Q: The target is a DUF5659 domain-containing protein from Blautia: MQKKFQKAGLIKMNDLKLNKELYKYEDIILVTKVFSHLALIEVEEDNNYWKCRFKNCRYNTEQTELEFENYLIDYINSKGRKNDHL

The starting antibody Fv, numbered sequentially along each chain, is: VH: QVQLVQSGAEVKKPGSSVKVSCKASGGRFRLYPVSWVRQAPGQGLEWMGGIYPRFGGANYAQKFQGRVTITADESTSTAYMELSSLRSEDTAVYYCARKSPDIDLETDEAYESPWIWGQGTTVTVSS VL: QSALTQPASVSASPGQSITISCTGTSSNIGGGHSVSWYQQHPGKAPKLLIFDDSKRASGVSHRFSGSKSGNTASLTISGLQAEDEADYYCASETDSGTIVFGTGTKVTVL

The predicted pose of the binder on its target:
Amino acid sequence: MQKKFQKAGLIKMNDLKLNKELYKYEDIILVTKVFSHLALIEVEEDNNYWKCRFKNCRYNTEQTELEFENYLIDYINSKGRKNDHL
Amino acid sequence: QVQLVQSGAEVKKPGSSVKVSCKASGGRFRLYPVSWVRQAPGQGLEWMGGIYPRFGGANYAQKFQGRVTITADESTSTAYMELSSLRSEDTAVYYCARKSPDIDLETDEAYESPWIWGQGTTVTVSS
Amino acid sequence: QSALTQPASVSASPGQSITISCTGTSSNIGGGHSVSWYQQHPGKAPKLLIFDDSKRASGVSHRFSGSKSGNTASLTISGLQAEDEADYYCASETDSGTIVFGTGTKVTVL
Repeated sequence: MQKKFQKAGLIKMNDLKLNKELYKYEDIILVTKVFSHLALIEVEEDNNYWKCRFKNCRYNTEQTELEFENYLIDYINSKGRKNDHL
Repeated sequence: QVQLVQSGAEVKKPGSSVKVSCKASGGRFRLYPVSWVRQAPGQGLEWMGGIYPRFGGANYAQKFQGRVTITADESTSTAYMELSSLRSEDTAVYYCARKSPDIDLETDEAYESPWIWGQGTTVTVSS
Repeated sequence: QSALTQPASVSASPGQSITISCTGTSSNIGGGHSVSWYQQHPGKAPKLLIFDDSKRASGVSHRFSGSKSGNTASLTISGLQAEDEADYYCASETDSGTIVFGTGTKVTVL
């Protein structure tokens, strides 16, 4: 389903929308630094979302967005496991 | 935090092929470029080629074009280098190296993407 | 693609400083491509010291510093210690997207 919407041209915006209830701004900014060699990532606030615009992607934008979100989720989960060990 | 573990030493005859594996463990970002570098006894470091698994194909040094094949299996976080038509001059230690930028969980700071090296795989080619 | 040129050997006494040169061309170092430096003890894998010309890798002593000007990069080791006796290699990316290594420098601590 998501691939279909991205190919329909509505996705000409290279935006990844991250729900503010699930993701903290500070975590997103940290991950943008990890990804800086792959893309310029600008983060803007929207009503319910952090809107991440991927510019100057060295590789496929869709894959870069997926990897970014996967990394972000893994980072957040890693912080949870660290706390659980205490 | 990322560690690269390579397959064990191999002894090969001239004209045969060798396939060396390089498995990444630890870290969160596993889709970065992997390079293969070798070092013959008493010689310097020599880049053979590399691969960007998620984003595209392999790139090879001209010297090895036609003899080396570099592949990756993302499901196992493993890269491979296969060198064919082996000669005695291919006797060397073969290293994989990978960029693995990450976040330090102790400091919550992103850090630069240096090349992280595997332990090396000795390949001996003798008749 | 010719290897980057390094001196074959450099030696000094403990506590002294040494500088290792690494000279390339406009297609690699001179083209603004990132330079890295590696230390290799006998029988060991290379260890990254410097990346992006002058940034120290994590855990690397501040006695190691890197710089670059024109076609030449330099690694400086200050306060030389016995443990610094090793082979040192520079590396650079190229215009063609490949990597080229230097010829290597053997550092001897007298």

A: Every structure and outcome here is a prediction, and none rests on measurement.

Q: Heavy-chain Ile103 sits against target Leu30, Val34 and Tyr75, with a backbone hydrogen bond to Tyr71. If the starting design acquires Ile103→Leu, which way does binding move?

A: Sharply downward, most likely. The variant cannot be placed reliably on the target, so no contacts explain the drop. Leucine is similarly hydrophobic, which suggests that isoleucine's branching matters.

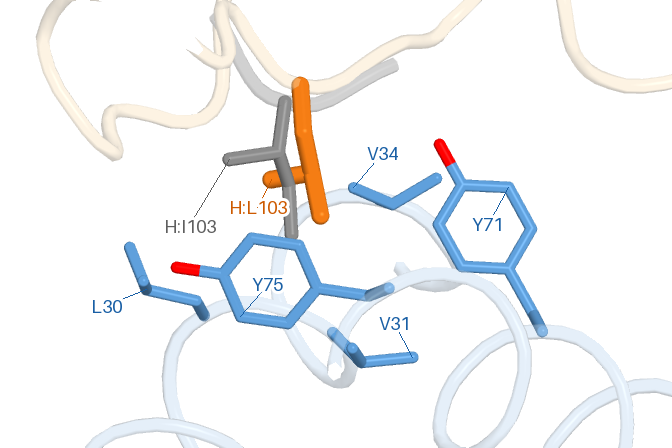
Heavy-chain Ile103→Leu, with the old side chain gray, the new one orange, and target Leu30, Val34, Tyr71 and Tyr75 blue. The close-ups each come from a single predicted structure, whose polar contacts are dashed; the text counts only contacts that most of the models share.

Q: Heavy-chain Arg28 touches target Tyr71 and Asp74, while heavy-chain Phe29 meets target Val34, Phe35, Leu38 and Tyr71. Does Arg28→Trp/Phe29→Val make a better binder?

A: No, a worse one, by prediction. Neither new residue holds a contact, and the binder shifts, though heavy-chain Arg30 gains salt bridges to target Glu67 and Asp74. Lost hydrophobic packing may outweigh that gain.

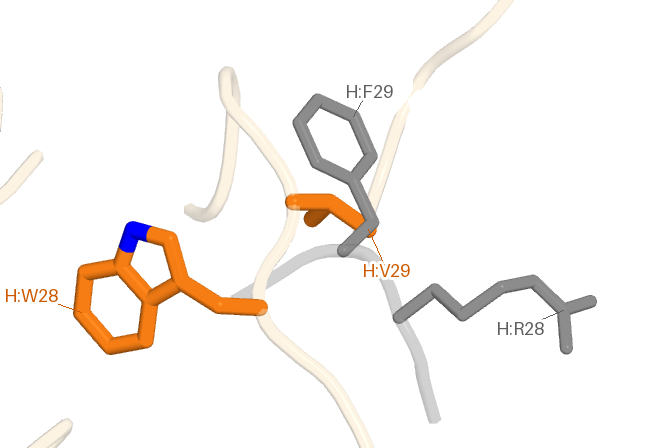
Heavy-chain Arg28→Trp/Phe29→Val, with the old binder laid onto the new pose.

Q: Heavy-chain Pro101 rests on target Val34. Would swapping in Pro101→Trp be an upgrade?

A: Yes, a predicted upgrade, and it becomes the current lead. The tryptophan lies against target His37. The binder shifts, and heavy-chain Tyr52 picks up target His37 and Leu38, while heavy-chain Phe29 gives up some packing. Two aromatic rings around the histidine plausibly explain the gain.

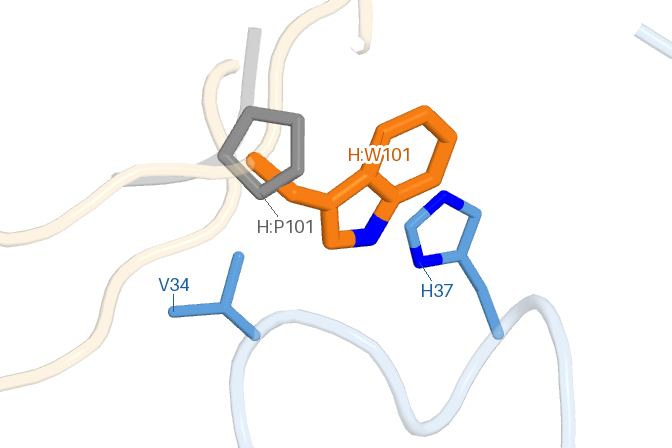
Heavy-chain Pro101→Trp beside target Val34 and His37.

Q: Heavy-chain Trp101 now meets target His37, and heavy-chain Ile103 meets target Leu30, Val34, Tyr71 and Tyr75. Would Trp101→Ser/Ile103→Val hurt the grip?

A: Yes, it is expected to weaken binding. Serine hydrogen-bonds to the backbone of target Val34, but valine no longer reaches that residue, and target His37 loses its packing against both rings. Either smaller side chain could be responsible.

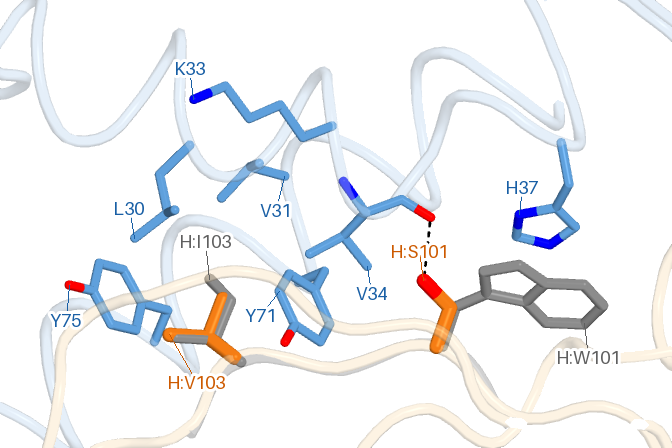
Heavy-chain Trp101→Ser/Ile103→Val near target Leu30, Val34, His37, Tyr71 and Tyr75.

Q: Heavy-chain Ala58 has no stable contact, while Trp101 has target His37. Would you keep or drop heavy-chain Ala58→Ile/Trp101→Asp?

A: Drop it; modelled binding suffers badly. Isoleucine finds no partner either, and aspartate only grazes target Val34 and His37. Losing the ring is the likelier cause, though this pair cannot establish that.

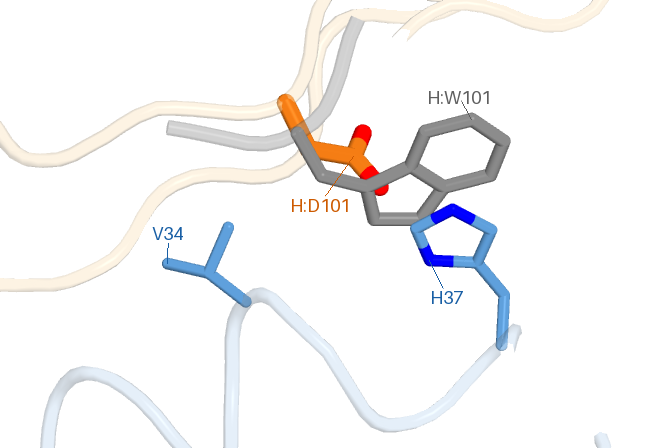
Heavy-chain Trp101→Asp beside target Val34 and His37.

Q: Light-chain Ala57 makes no lasting contact, and light-chain Gly97 hydrogen-bonds through its backbone to target Gln2. Where does binding go with Ala57→Pro/Gly97→Asp?

A: Upward, the prediction says, making this the current lead. Aspartate brushes target Arg58, and heavy-chain Phe55 gains target Phe35. Charge attraction may help, but the proline's share cannot be separated.

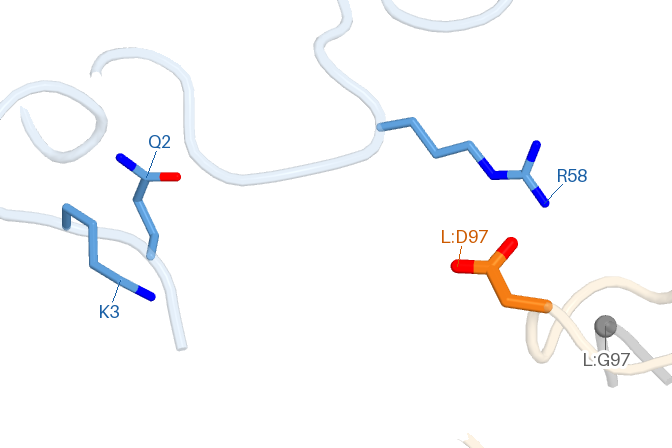
Light-chain Gly97→Asp with target Gln2, Lys3 and Arg58.

Q: Heavy-chain Arg30 touches target Tyr71 and salt-bridges to Asp74. Heavy-chain Tyr52 hydrogen-bonds to target His37 and lies against it, Leu38 and Tyr59. Does Arg30→Asp/Tyr52→His improve the binder?

A: No, it is predicted to be worse. Aspartate lands near the like charge of target Glu67, and histidine keeps only target Tyr59. Repulsion and lost contacts could both contribute.

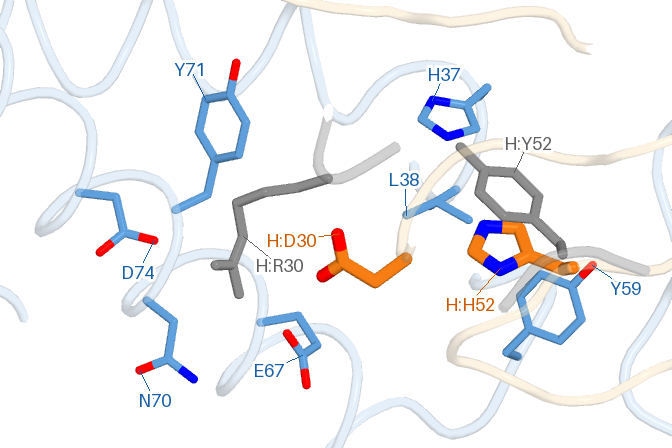
Heavy-chain Arg30→Asp/Tyr52→His among target His37, Leu38, Tyr59, Glu67, Tyr71 and Asp74.

Q: Suppose heavy-chain Trp101→Asp comes alone, removing the ring on target His37. Is that an upgrade?

A: No, a large computed downgrade. Aspartate only skims target Val34, His37 and Tyr71, and heavy-chain Tyr52 loses its hold on that histidine. This replacement is damaging by itself, probably because a short, charged group is costly to bury and offers little packing.

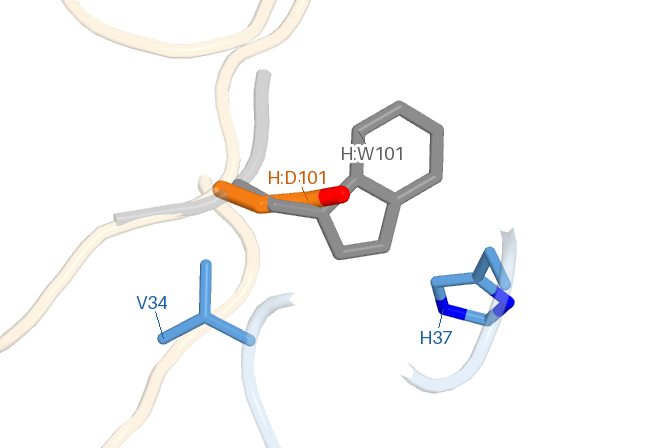
Heavy-chain Trp101→Asp alone, with target Val34 and His37.

Q: Heavy-chain Pro33 has no consistent target contact. Would Pro33→Ile hurt the grip?

A: No, it is predicted to improve it, and this becomes the current lead. Isoleucine also stays off the target, while heavy-chain Phe55 trades target Phe35 for Gln63. The contacts do not explain the gain; an effect on loop shape is possible.

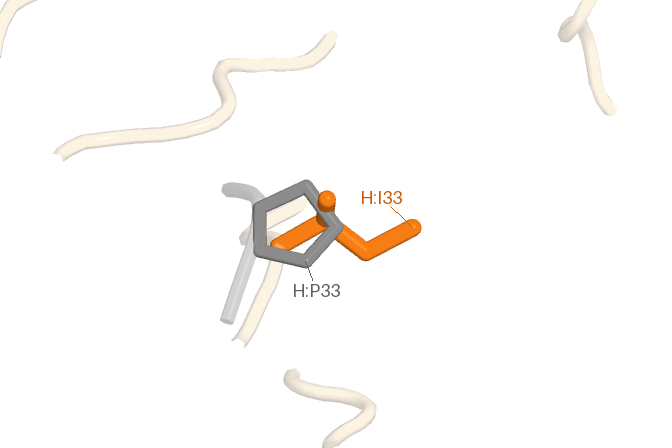
Heavy-chain Pro33→Ile, with no target residue near enough to draw.

Q: Heavy-chain Leu31 touches target Phe35 and Tyr71, and heavy-chain Phe55 spans target Leu38, Tyr59, Gln63, Thr64 and Glu67. Keep or drop Leu31→Gly/Phe55→Trp?

A: Drop it; predicted binding suffers. Tryptophan retains those partners and adds target Phe35 and a hydrogen bond to Thr64, but glycine holds nothing. Losing the leucine may cost more than the larger ring returns.

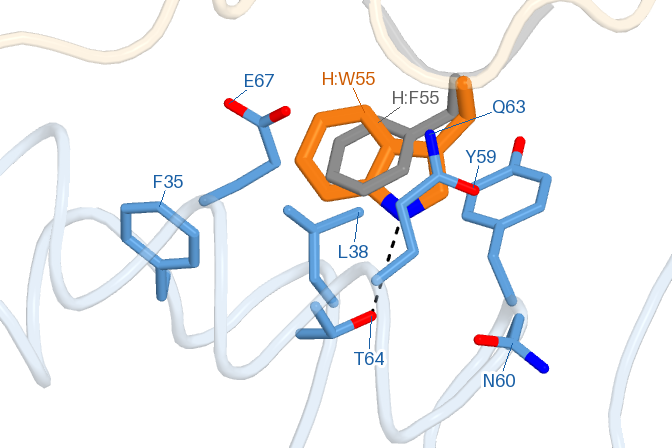
Heavy-chain Phe55→Trp among target Phe35, Leu38, Tyr59, Gln63, Thr64 and Glu67.

Q: In the current lead, heavy-chain Arg30 salt-bridges to target Glu67 and touches Tyr71. Which way does Arg30→Lys move binding?

A: Probably nowhere; the prediction stays about flat, and arginine remains. Lysine makes no persistent contact, so this salt bridge seems to add little.

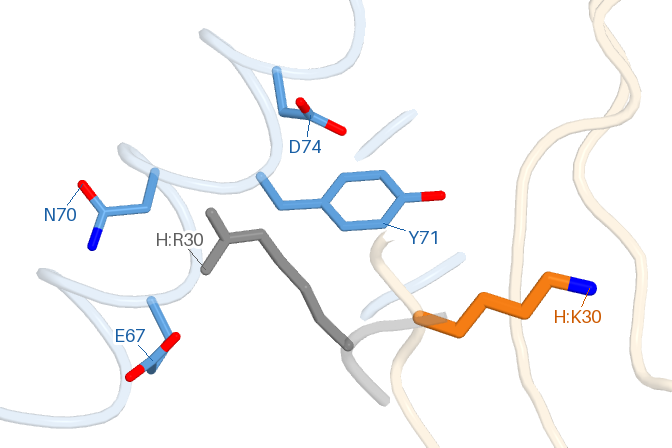
Heavy-chain Arg30→Lys near target Glu67, Asn70, Tyr71 and Asp74.

Q: Heavy-chain Leu31 lies against target Phe35 and Tyr71, and heavy-chain Asp108 hydrogen-bonds to target Tyr75. Does Leu31→Arg/Asp108→Ser make a better binder?

A: No, a worse one, as modelled. Arginine keeps target Tyr71 and pairs with Glu67 but loses Phe35, while serine only brushes target Leu30 and Tyr75. The salt bridge apparently cannot repay the lost packing and hydrogen bond.

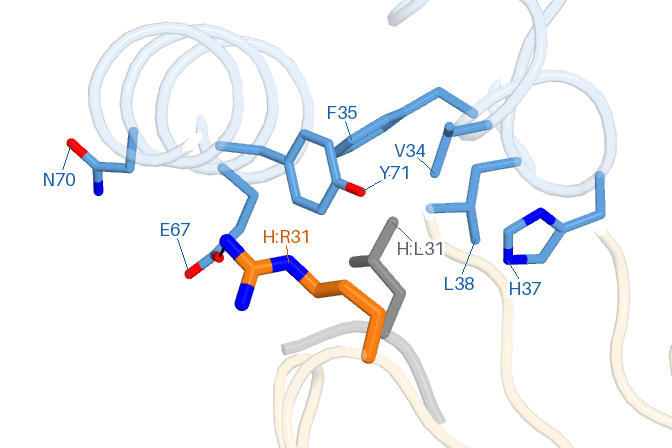
Heavy-chain Leu31→Arg with target Phe35, Glu67 and Tyr71.

Q: Heavy-chain Glu109 just grazes target Leu30. Would Glu109→Lys be an upgrade?

A: No, more of a wash in the prediction, so it is not carried forward. Lysine makes the same glancing contact, suggesting that charge matters little at this edge.

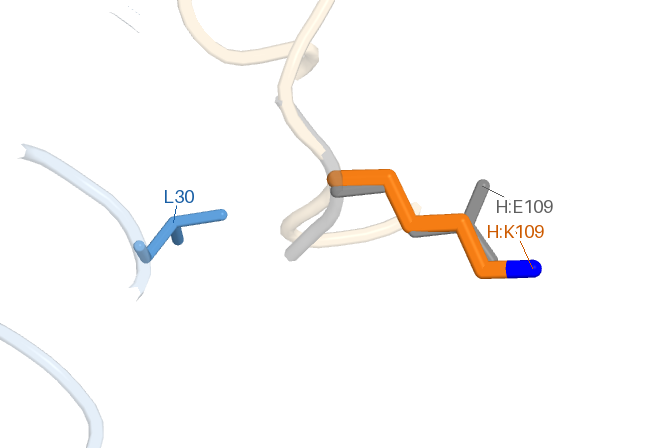
Heavy-chain Glu109→Lys beside target Leu30.

Q: Heavy-chain Tyr52 and Phe55 together cover target His37, Leu38, Tyr59, Gln63, Thr64 and Glu67. Would Tyr52→Leu/Phe55→Asp hurt the grip?

A: Yes, computed binding weakens greatly. Leucine keeps target Leu38 and Tyr59 but loses His37, aspartate retains only Tyr59, and the binder shifts. This surface probably needs broad rings, and an acid may be unwelcome near target Glu67.

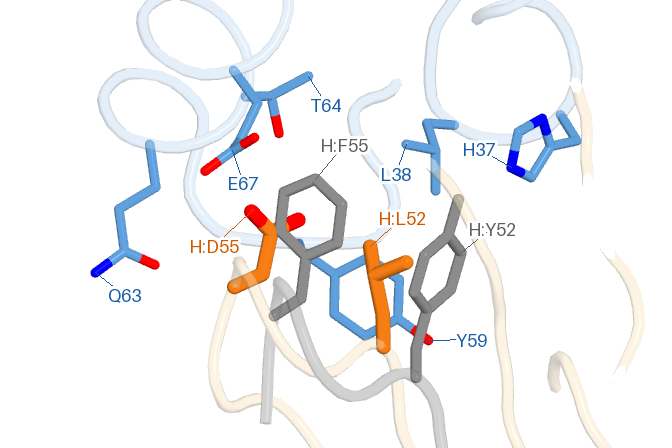
Heavy-chain Tyr52→Leu/Phe55→Asp among target His37, Leu38, Tyr59, Gln63, Thr64 and Glu67.

Q: Heavy-chain Leu105 touches target Tyr75 and Ser78, with a backbone hydrogen bond to Lys82. Keep or drop Leu105→Thr?

A: Either way; expected binding hardly shifts, and leucine stays. Threonine only skims target Lys82, so those contacts appear dispensable.

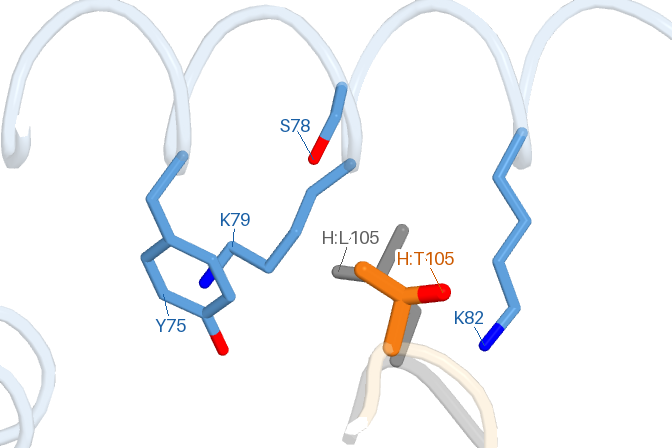
Heavy-chain Leu105→Thr near target Tyr75, Ser78, Lys79 and Lys82.

Q: If heavy-chain Leu31→Asn replaces the side chain resting on target Phe35 and Tyr71, where does binding go?

A: Downward, by prediction. Asparagine makes only faint contact with target Val34, Phe35, His37 and Leu38. A need for nonpolar packing here would also fit the glycine and arginine variants.

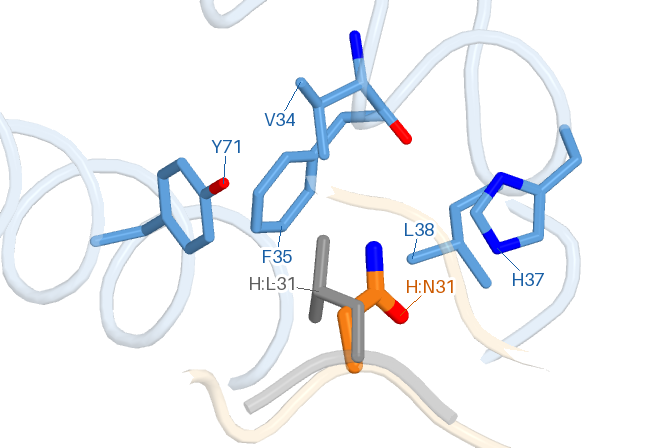
Heavy-chain Leu31→Asn with target Val34, Phe35, His37, Leu38 and Tyr71.

Q: Which design comes out best?

A: The one carrying heavy-chain Pro33→Ile/Pro101→Trp and light-chain Ala57→Pro/Gly97→Asp. It is predicted to bind far better than the start, with a confidently modelled interface: VH: QVQLVQSGAEVKKPGSSVKVSCKASGGRFRLYIVSWVRQAPGQGLEWMGGIYPRFGGANYAQKFQGRVTITADESTSTAYMELSSLRSEDTAVYYCARKSWDIDLETDEAYESPWIWGQGTTVTVSS VL: QSALTQPASVSASPGQSITISCTGTSSNIGGGHSVSWYQQHPGKAPKLLIFDDSKRPSGVSHRFSGSKSGNTASLTISGLQAEDEADYYCASETDSDTIVFGTGTKVTVL

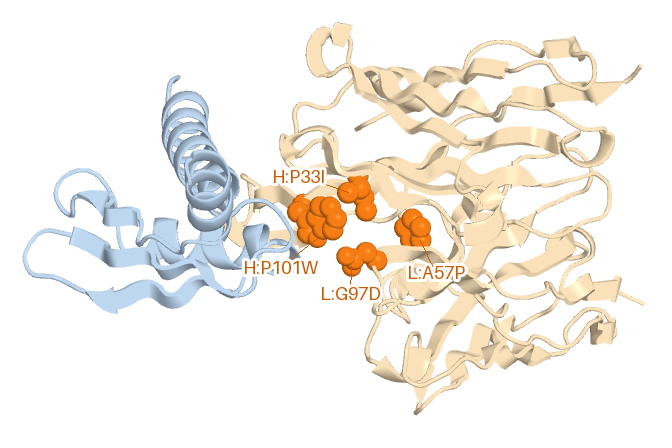
The final complex, with the target pale blue, the binder pale orange and the changed side chains as orange spheres.

Q: What does this target want from a binder?

A: The predictions favor aromatic and nonpolar side chains on its largely helical site. Heavy-chain Trp101 and Tyr52 meet target His37, and heavy-chain Phe55 covers the patch around target Leu38 and Tyr59. Heavy-chain Leu31 suits target Phe35 and Tyr71, while heavy-chain Ile103 fits among target Leu30, Val34, Tyr71 and Tyr75.

Around that core, heavy-chain Asp102 and Asp108 hydrogen-bond to target Tyr71 and Tyr75, and light-chain Asp97 ends up salt-bridged to target Arg58, though none is tested alone. Heavy-chain position 33 favors isoleucine over proline, while heavy-chain Lys30, Thr105 and Lys109 are tolerated.

The predictions argue against leucine at heavy-chain 103, a polar residue at 31, aspartate at 101, and removing the rings at 52 and 55 together.